Researcher: The target is a bacterial transcriptional regulator of the Crp/Fnr family: MDTLDRVLSQHPFFQSLDEGYRKLIVGCASNVVFQAGEIIFREGESADHFYIIRHGRVALEMHNGGKGPIIVETLGEGDVLGWSWLVPPYHWRFDAHAVELTRAIALDGQCLRKKCYEDHSLGYELLMRIVNLIAERLHATRMQLMDVYGNVKH

The starting design is a 63-residue minibinder: MKMSKEEIFEKIQKLFSKLIYLYDSSLSSNDPNAIIFQELAEFLVDLLKKLIKYVKKEEEKDQ

The two are predicted to dock like this:
Amino acid sequence: MDTLDRVLSQHPFFQSLDEGYRKLIVGCASNVVFQAGEIIFREGESADHFYIIRHGRVALEMHNGGKGPIIVETLGEGDVLGWSWLVPPYHWRFDAHAVELTRAIALDGQCLRKKCYEDHSLGYELLMRIVNLIAERLHATRMQLMDVYGNVKH
Amino acid sequence: MKMSKEEIFEKIQKLFSKLIYLYDSSLSSNDPNAIIFQELAEFLVDLLKKLIKYVKKEEEKDQ
């Protein structure tokens, strides 16, 4: 049985993070399980958790005016879910549900915000890592947009 | 008139909030403005990386 500290140290998001910072984050951490089809959070709800996916799959969805939801992203093992906890107004922008049995570590958002406020170096470490994740996803989105609009222009 | 470390952190959080807004807006494949949101998000990514690196480096000097 792995400790939460060991599990976090092996997750890509926390790679090379200072041990002291990792132990601070462990103090905000708990194990959670979501069943297939379970709603993890809904758009507009308070963004009170940051999730580290260990196993399973999560779909982020936006509402589509009664036509059924549009899947914006699908996240799996090694991904993180929910960065709205770090910035005002701390509300989710999408629905999230477990596509299959999903095991995750939930980081309490109020606990994390307090620790980042008390130690801005920790806050900057987390912000940089999230900025890099967004950069990677922007690259993927850019390729898709150029394919769609390049074809339509003709 | 010098900004405190707390004020600097809060301003960087506000820039990050704008990045999230631009990124979320870029995810709509139906919006013809999605490319503009993409470009602005990419610019803000580069700016945030530089600002965070600078501030972290300044904090290391204080240690």

Where does it sit?

Modeller: Its two helices lie against a largely helical target surface that includes Tyr124, Leu127, Val131, Ile134, Leu138 and Arg142, and they reach neighbouring loops and strands. All structures and outcomes here are computed, not measured. Edits are always on the binder, and the residues they touch are the target's. Each step is compared with the incumbent, the best design so far.

Researcher: What about E10L+D31L+E59L? Glu10, in the binder's first helix, grazes Tyr117. In the second, Asp31 grazes Tyr149 and Glu59 rests on Tyr124.

Modeller: Predicted binding is about the same, so the starting design stays. Leu10 finds no steady partner, Leu31 meets Leu145, Val148 and Tyr149, and Leu59 adds His120. Losses elsewhere, including binder Glu39's salt bridge to Arg142, may offset the new packing.

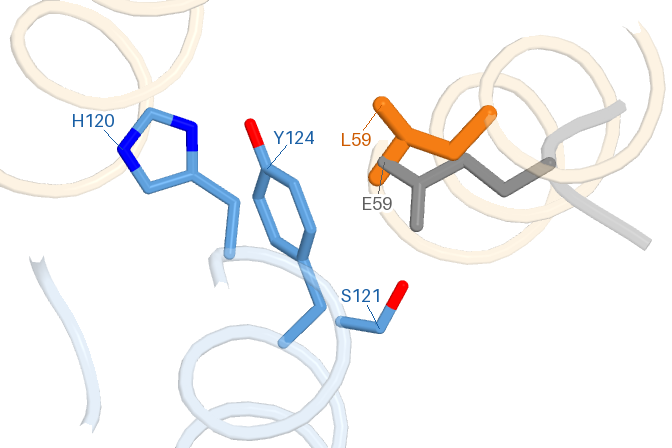
E59L beside the target's His120, Ser121 and Tyr124, with the old side chain gray, the new one orange and target residues blue. Each close-up shows one of several predicted models, with close polar atoms joined by dashes; some don't hold up in repeat predictions, and the text doesn't count them.

Researcher: And E6Y+D31M? Glu6, early in the first helix, hydrogen-bonds to Tyr117, while Asp31 only brushes Tyr149.

Modeller: The predicted stability hardly moves. Tyr6 trades the hydrogen bond for packing against Tyr117 and His120, and Met31 lies on Leu145 and Tyr149. Extra hydrophobic contact at these edges seems to add little.

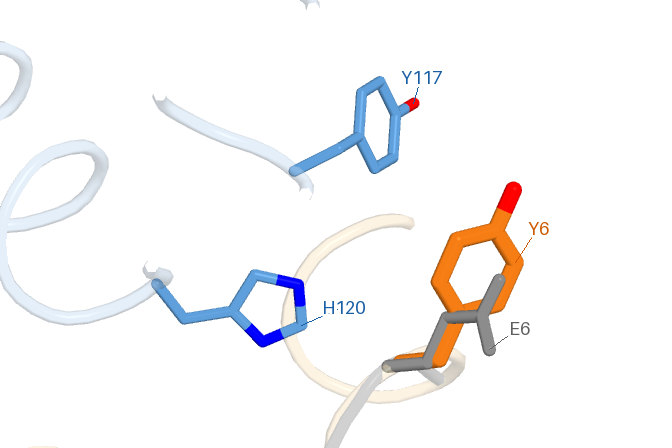
E6Y with the target's Tyr117 and His120.

Researcher: Next is F16L+I52G. Phe16, midway along the first helix, contacts Val87, Leu127, Ile130, Val131 and Ile134. Ile52, on the second, contacts Tyr124, Leu127 and Met128.

Modeller: The pair is predicted to destabilize the complex severely, and no reliable placement emerges. Both edits remove bulk around Leu127, and glycine also favors helices poorly. Either could matter, and this step cannot separate them.

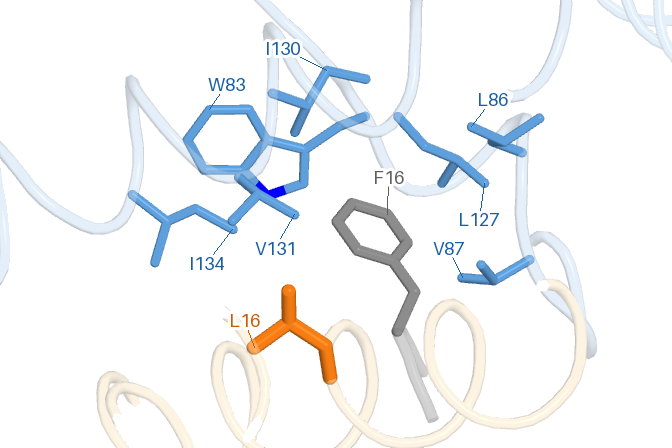
F16L overlaid on the incumbent's pose, near the target's Val87, Leu127, Ile130, Val131 and Ile134.

Researcher: What does Y23I+L27I do? Late in the first helix, Tyr23 hydrogen-bonds to Glu73 and lies against Trp83, Ile134, Arg137 and Leu138. Leu27 touches Val72 and Phe94.

Modeller: Predicted binding is weaker. Ile23 keeps only Ile134 and Leu138, and Ile27 just skims Met62. Isoleucine lacks tyrosine's reach and hydroxyl, a likely cost, though the edit at 27 may contribute.

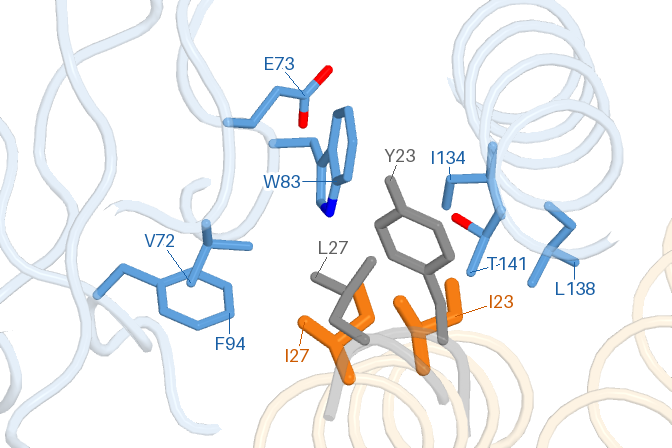
Y23I+L27I among the target's Val72, Glu73, Trp83, Phe94, Ile134 and Leu138.

Researcher: Consider I12L+F16E+Q38L. Ile12 leans on Tyr124, and Phe16 sits in its hydrophobic patch. Gln38, in the second helix, touches Leu138, Arg142 and Leu145 and hydrogen-bonds to Leu138's backbone.

Modeller: Predicted binding is far weaker, with no dependable pose. Burying glutamate's charge among hydrophobic side chains is the likeliest cause, although the other edits are not cleared.

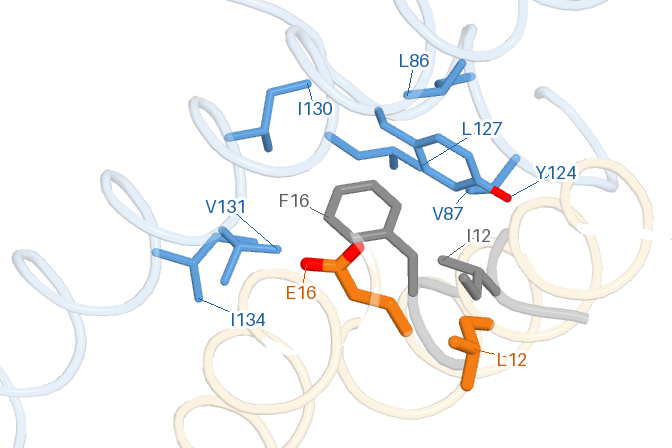
F16E and I12L overlaid on the incumbent's pose, near the target's Val87, Tyr124, Leu127 and Ile134.

Researcher: How about E6A+I52E? Glu6 bonds to Tyr117, and Ile52 nestles against Tyr124, Leu127 and Met128.

Modeller: These are predicted to destabilize the complex greatly, leaving its arrangement uncertain. Position 6 gave up its hydrogen bond earlier without apparent harm, so suspicion falls on 52, where a carboxylate would face nonpolar partners.

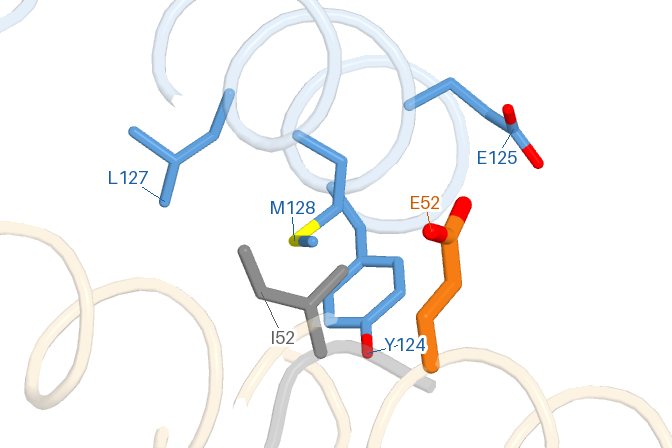
I52E with the target's Tyr124, Glu125, Leu127 and Met128.

Researcher: Then S29F+E42Y? Ser29, in the loop between the helices, barely reaches Tyr149. Glu42, in the second helix, touches Leu138 and forms a salt bridge with Arg142.

Modeller: There is no clear change in predicted binding. Phe29 covers Thr141 and Leu145, and its backbone bonds to Tyr149. Tyr42 hydrogen-bonds to the backbone of Leu138 and His139. These gains may simply balance the lost salt bridge and binder Ser17's lost bond to Pro88.

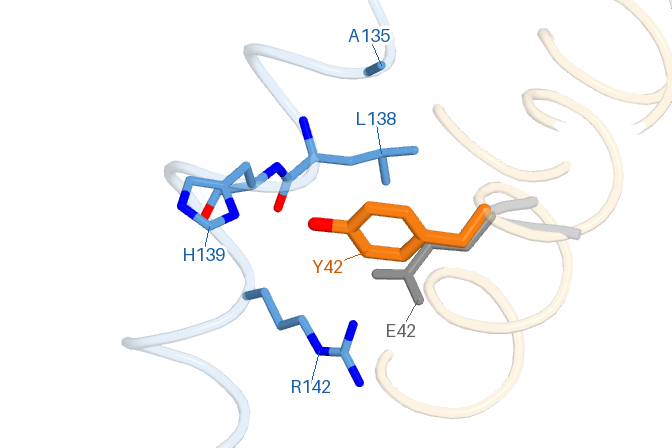
E42Y near the target's Leu138, His139 and Arg142.

Researcher: What of I8Q+Q38V+L40K? Ile8, in the first helix, skims Tyr124. Gln38 lies on Leu138, Arg142 and Leu145, with its bond to Leu138's backbone. Nearby Leu40 has no steady partner.

Modeller: Together they are predicted to stabilize the complex, and this becomes the incumbent. Val38 fits against Leu138, Thr141 and Arg142, while Gln8 and Lys40 remain essentially off the interface. A compact nonpolar group may suit position 38, and polar residues may suit the other two, but no edit is isolated.

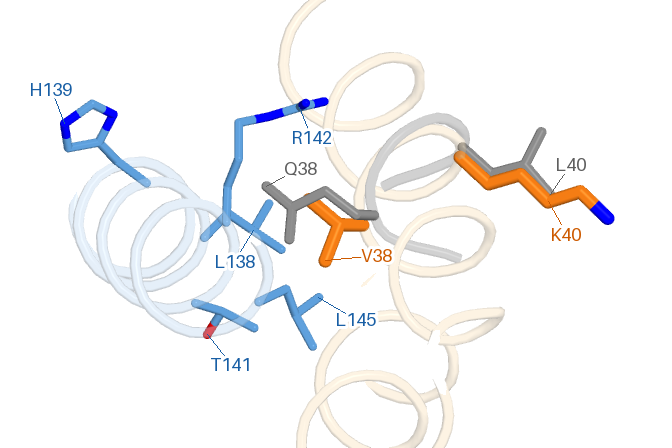
Q38V and L40K, with the target's Leu138, Thr141, Arg142 and Leu145.

Researcher: On that background, F16L+D31G? Phe16 still spans Val87, Leu127, Ile130, Val131 and Ile134, and Asp31, at the start of the second helix, grazes Tyr149.

Modeller: Predicted binding is stronger, so both edits join the incumbent. Leu16 keeps Val87, Leu127 and Ile130, the backbone of Gly31 hydrogen-bonds to Tyr149, and binder Phe9 gains Leu127. Glycine may let the backbone settle closer, though the credit cannot be divided. Leucine is evidently tolerated at 16 here, which points to I52G as the likelier cause of the earlier collapse.

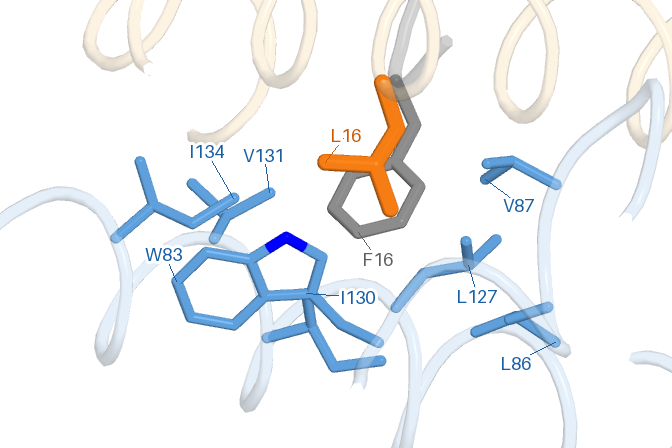
F16L among the target's Val87, Leu127, Ile130, Val131 and Ile134.

Researcher: And S28A+P32K+I35M? Ser28 ends the first helix against Met62. In the second, Pro32 has no lasting contact and Ile35 rests on Leu145.

Modeller: The modelled complex is about as stable, and the incumbent stands. Ala28 and Met35 keep the same partners, while Lys32 merely brushes Tyr149. Preserving small size at 28 and hydrophobicity at 35 probably suffices.

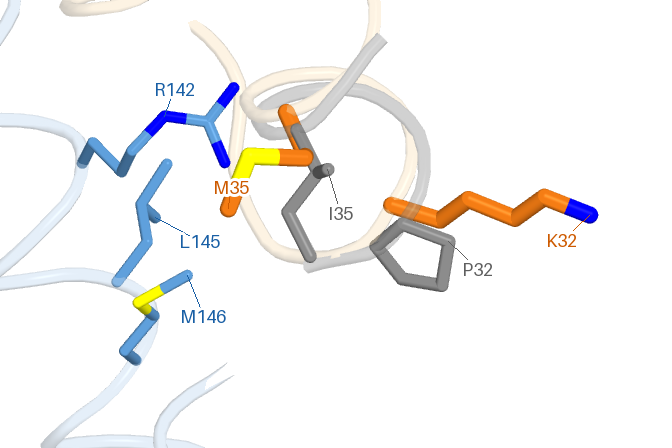
I35M and P32K, with the target's Arg142, Leu145 and Met146.

Researcher: What happens with K5S+K49R? Lys5, near the binder's N-terminus, skims His120 and Tyr124. Lys49, in the second helix, lies along Met128 and Val131 and hydrogen-bonds to Asn132.

Modeller: Predicted binding holds level. Ser5 gains a hydrogen bond to His120, and Arg49 keeps Met128 and Asn132 but loses Val131. Either long, basic side chain seems able to reach Asn132.

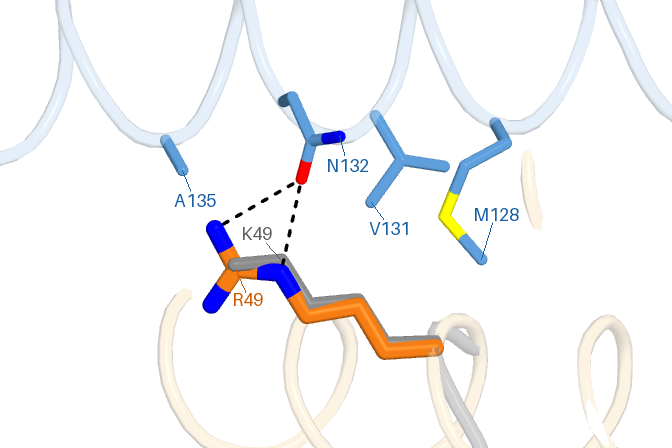
K49R beside the target's Met128, Val131 and Asn132.

Researcher: How does I12V+I20V+V55A fare? Ile12 and Val55 touch Tyr124 from different helices, and Ile20 contacts Trp83 and Val87.

Modeller: It makes little difference to predicted stability. Val12 and Ala55 still reach Tyr124, and Val20 retains Trp83 without Val87. Binder Phe9 and Gln13 pick up Tyr117. These positions appear to accept trimming to smaller nonpolar residues.

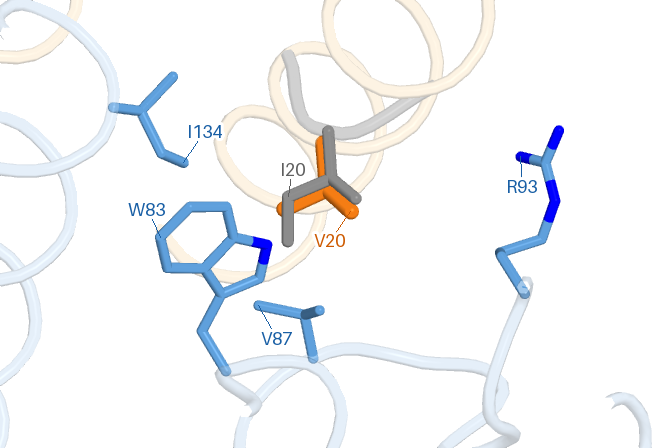
I20V near the target's Trp83, Val87, Arg93 and Ile134.

Researcher: Take L16K+E42D+K56D. Leu16 touches Val87, Leu127 and Ile130, and Glu42 pairs with Arg142. Lys56, late in the second helix, lies on Tyr124 and forms a salt bridge with Glu125.

Modeller: This set is predicted to destabilize the complex. Lys16 keeps Leu127 and bonds to Leu86's backbone, but loses Val87 and Ile130. Asp42 preserves its salt bridge, whereas Asp56 only grazes Ser121 and Tyr124. A charge in the hydrophobic patch and an acid near Glu125 are both plausible costs.

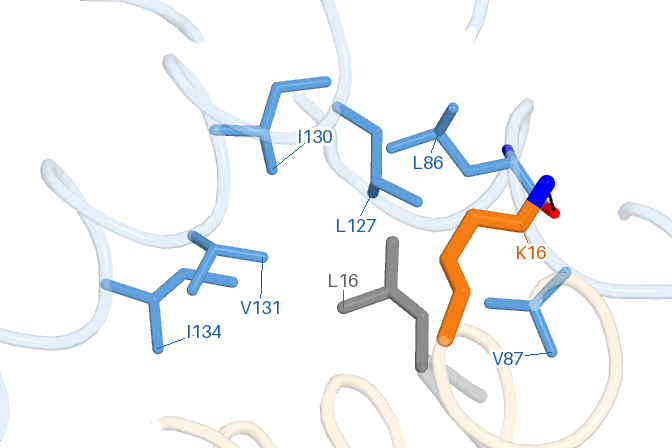
L16K with the target's Leu86, Val87, Leu127 and Ile130.

Researcher: What about G31D+F43K+V55A? Gly31 has its backbone bond to Tyr149, Phe43 in the second helix has no steady target contact, and Val55 touches Tyr124.

Modeller: Predicted binding is essentially unchanged. Asp31 returns to grazing Tyr149, Lys43 stays clear of the target, and Ala55 keeps Tyr124. Glycine's hydrogen bond therefore looks dispensable, at least alongside these edits.

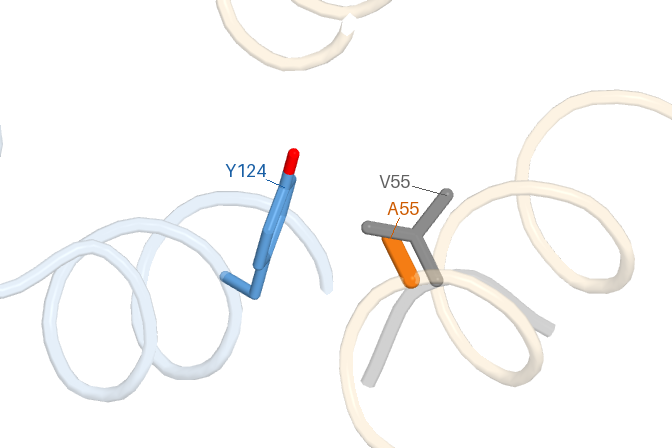
V55A beside the target's Tyr124.

Researcher: And I12V+E39N+K49R? Ile12 contacts Tyr124, Glu39 in the second helix pairs with Arg142, and Lys49 reaches Met128, Val131 and Asn132.

Modeller: The prediction shows neither gain nor loss. Val12 adds Leu127, Asn39 hydrogen-bonds to Arg142, and Arg49 again keeps Met128 and Asn132. A neutral polar group seems adequate at 39, perhaps because binder Glu42 still supplies a charge.

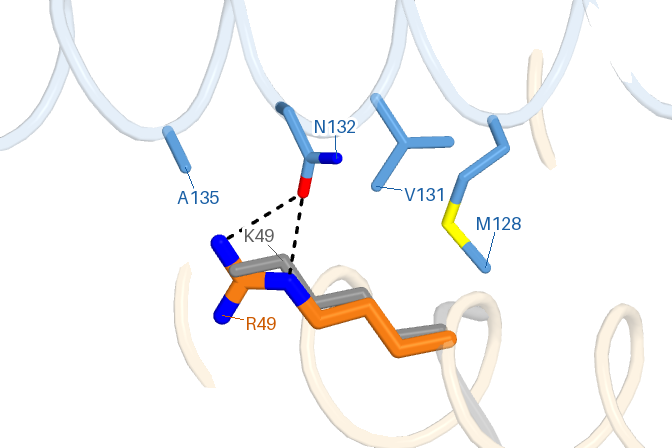
K49R with the target's Met128, Val131, Asn132 and Ala135.

Researcher: What does Y23E+L27H+E42W do? Tyr23 bonds to Glu73 amid Trp83, Ile134, Arg137 and Leu138. Leu27 touches Val72, and Glu42 pairs with Arg142.

Modeller: Weaker binding is predicted. Glu23 gains a salt bridge to Arg137 but loses Glu73 and Trp83. His27 shifts to Met62, and Trp42 trades its salt bridge for Ala135, Leu138 and His139. An aromatic at 42 was tolerated earlier, so positions 23 and 27 are the likelier cause.

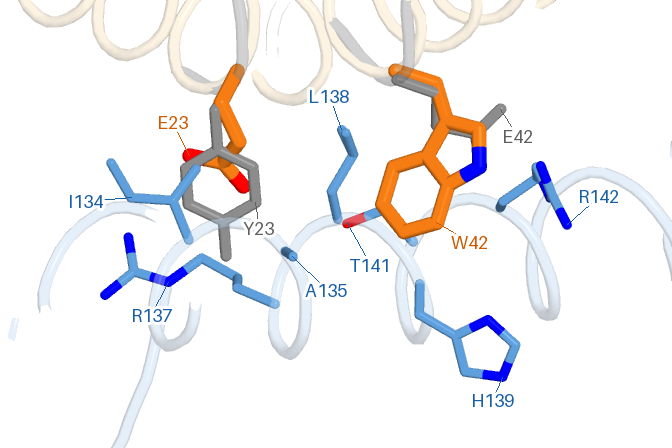
Y23E and E42W near the target's Ile134, Arg137, Leu138, His139 and Arg142.

Researcher: How about S17A+S28A? In the first helix, Ser17 touches Val87 and hydrogen-bonds to Pro88's backbone, and Ser28 rests on Met62.

Modeller: Predicted stability stays much the same. Ala17 keeps Val87 without the hydrogen bond, and Ala28 keeps Met62. Neither hydroxyl appears essential.

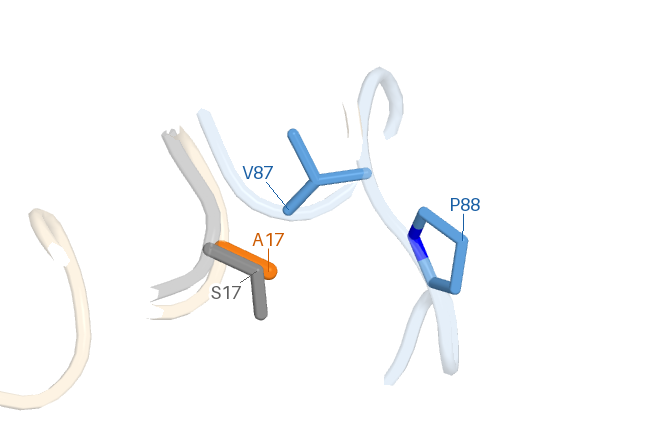
S17A beside the target's Val87 and Pro88.

Researcher: Which design comes out best overall?

Modeller: The one carrying I8Q+F16L+D31G+Q38V+L40K, which has a confidently modelled interface and stronger predicted binding than the start: MKMSKEEQFEKIQKLLSKLIYLYDSSLSSNGPNAIIFVEKAEFLVDLLKKLIKYVKKEEEKDQ

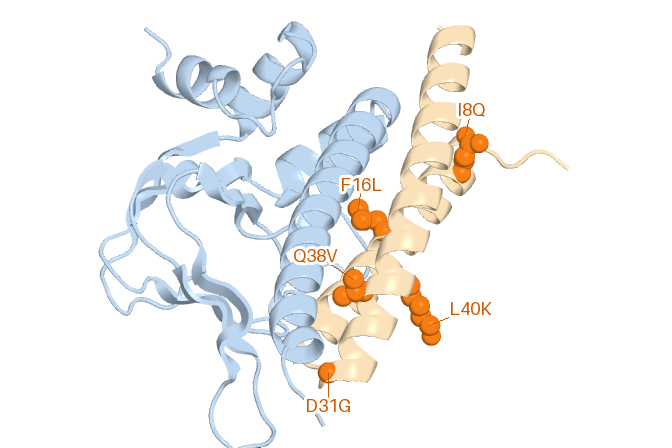
The whole final complex, with the target pale blue, the binder pale orange and side chains that differ from the start as orange spheres.

Researcher: What does this target want from a binder?

Modeller: The predictions favor a hydrophobic centre, with leucine or phenylalanine at binder position 16 against Val87, Leu127 and Ile130, and isoleucine at 52 against Tyr124, Leu127 and Met128. They favor Tyr23 reaching Glu73 and Trp83, together with Leu27 on Val72. Valine suits 38, beside Leu138. Around these, the best design places a basic residue at 49 for Asn132, Lys56 opposite Glu125, and acids near Arg142, though each acid can be replaced.

Smaller nonpolar residues are tolerated at 12, 20 and 55, and extra bulk at the edges brings no clear predicted gain. The changes to avoid are charge at 16 or 52, glycine at 52, replacing Tyr23 and Leu27 together, and possibly an acid at 56. Because the edits come in groups, each of these preferences remains an inference.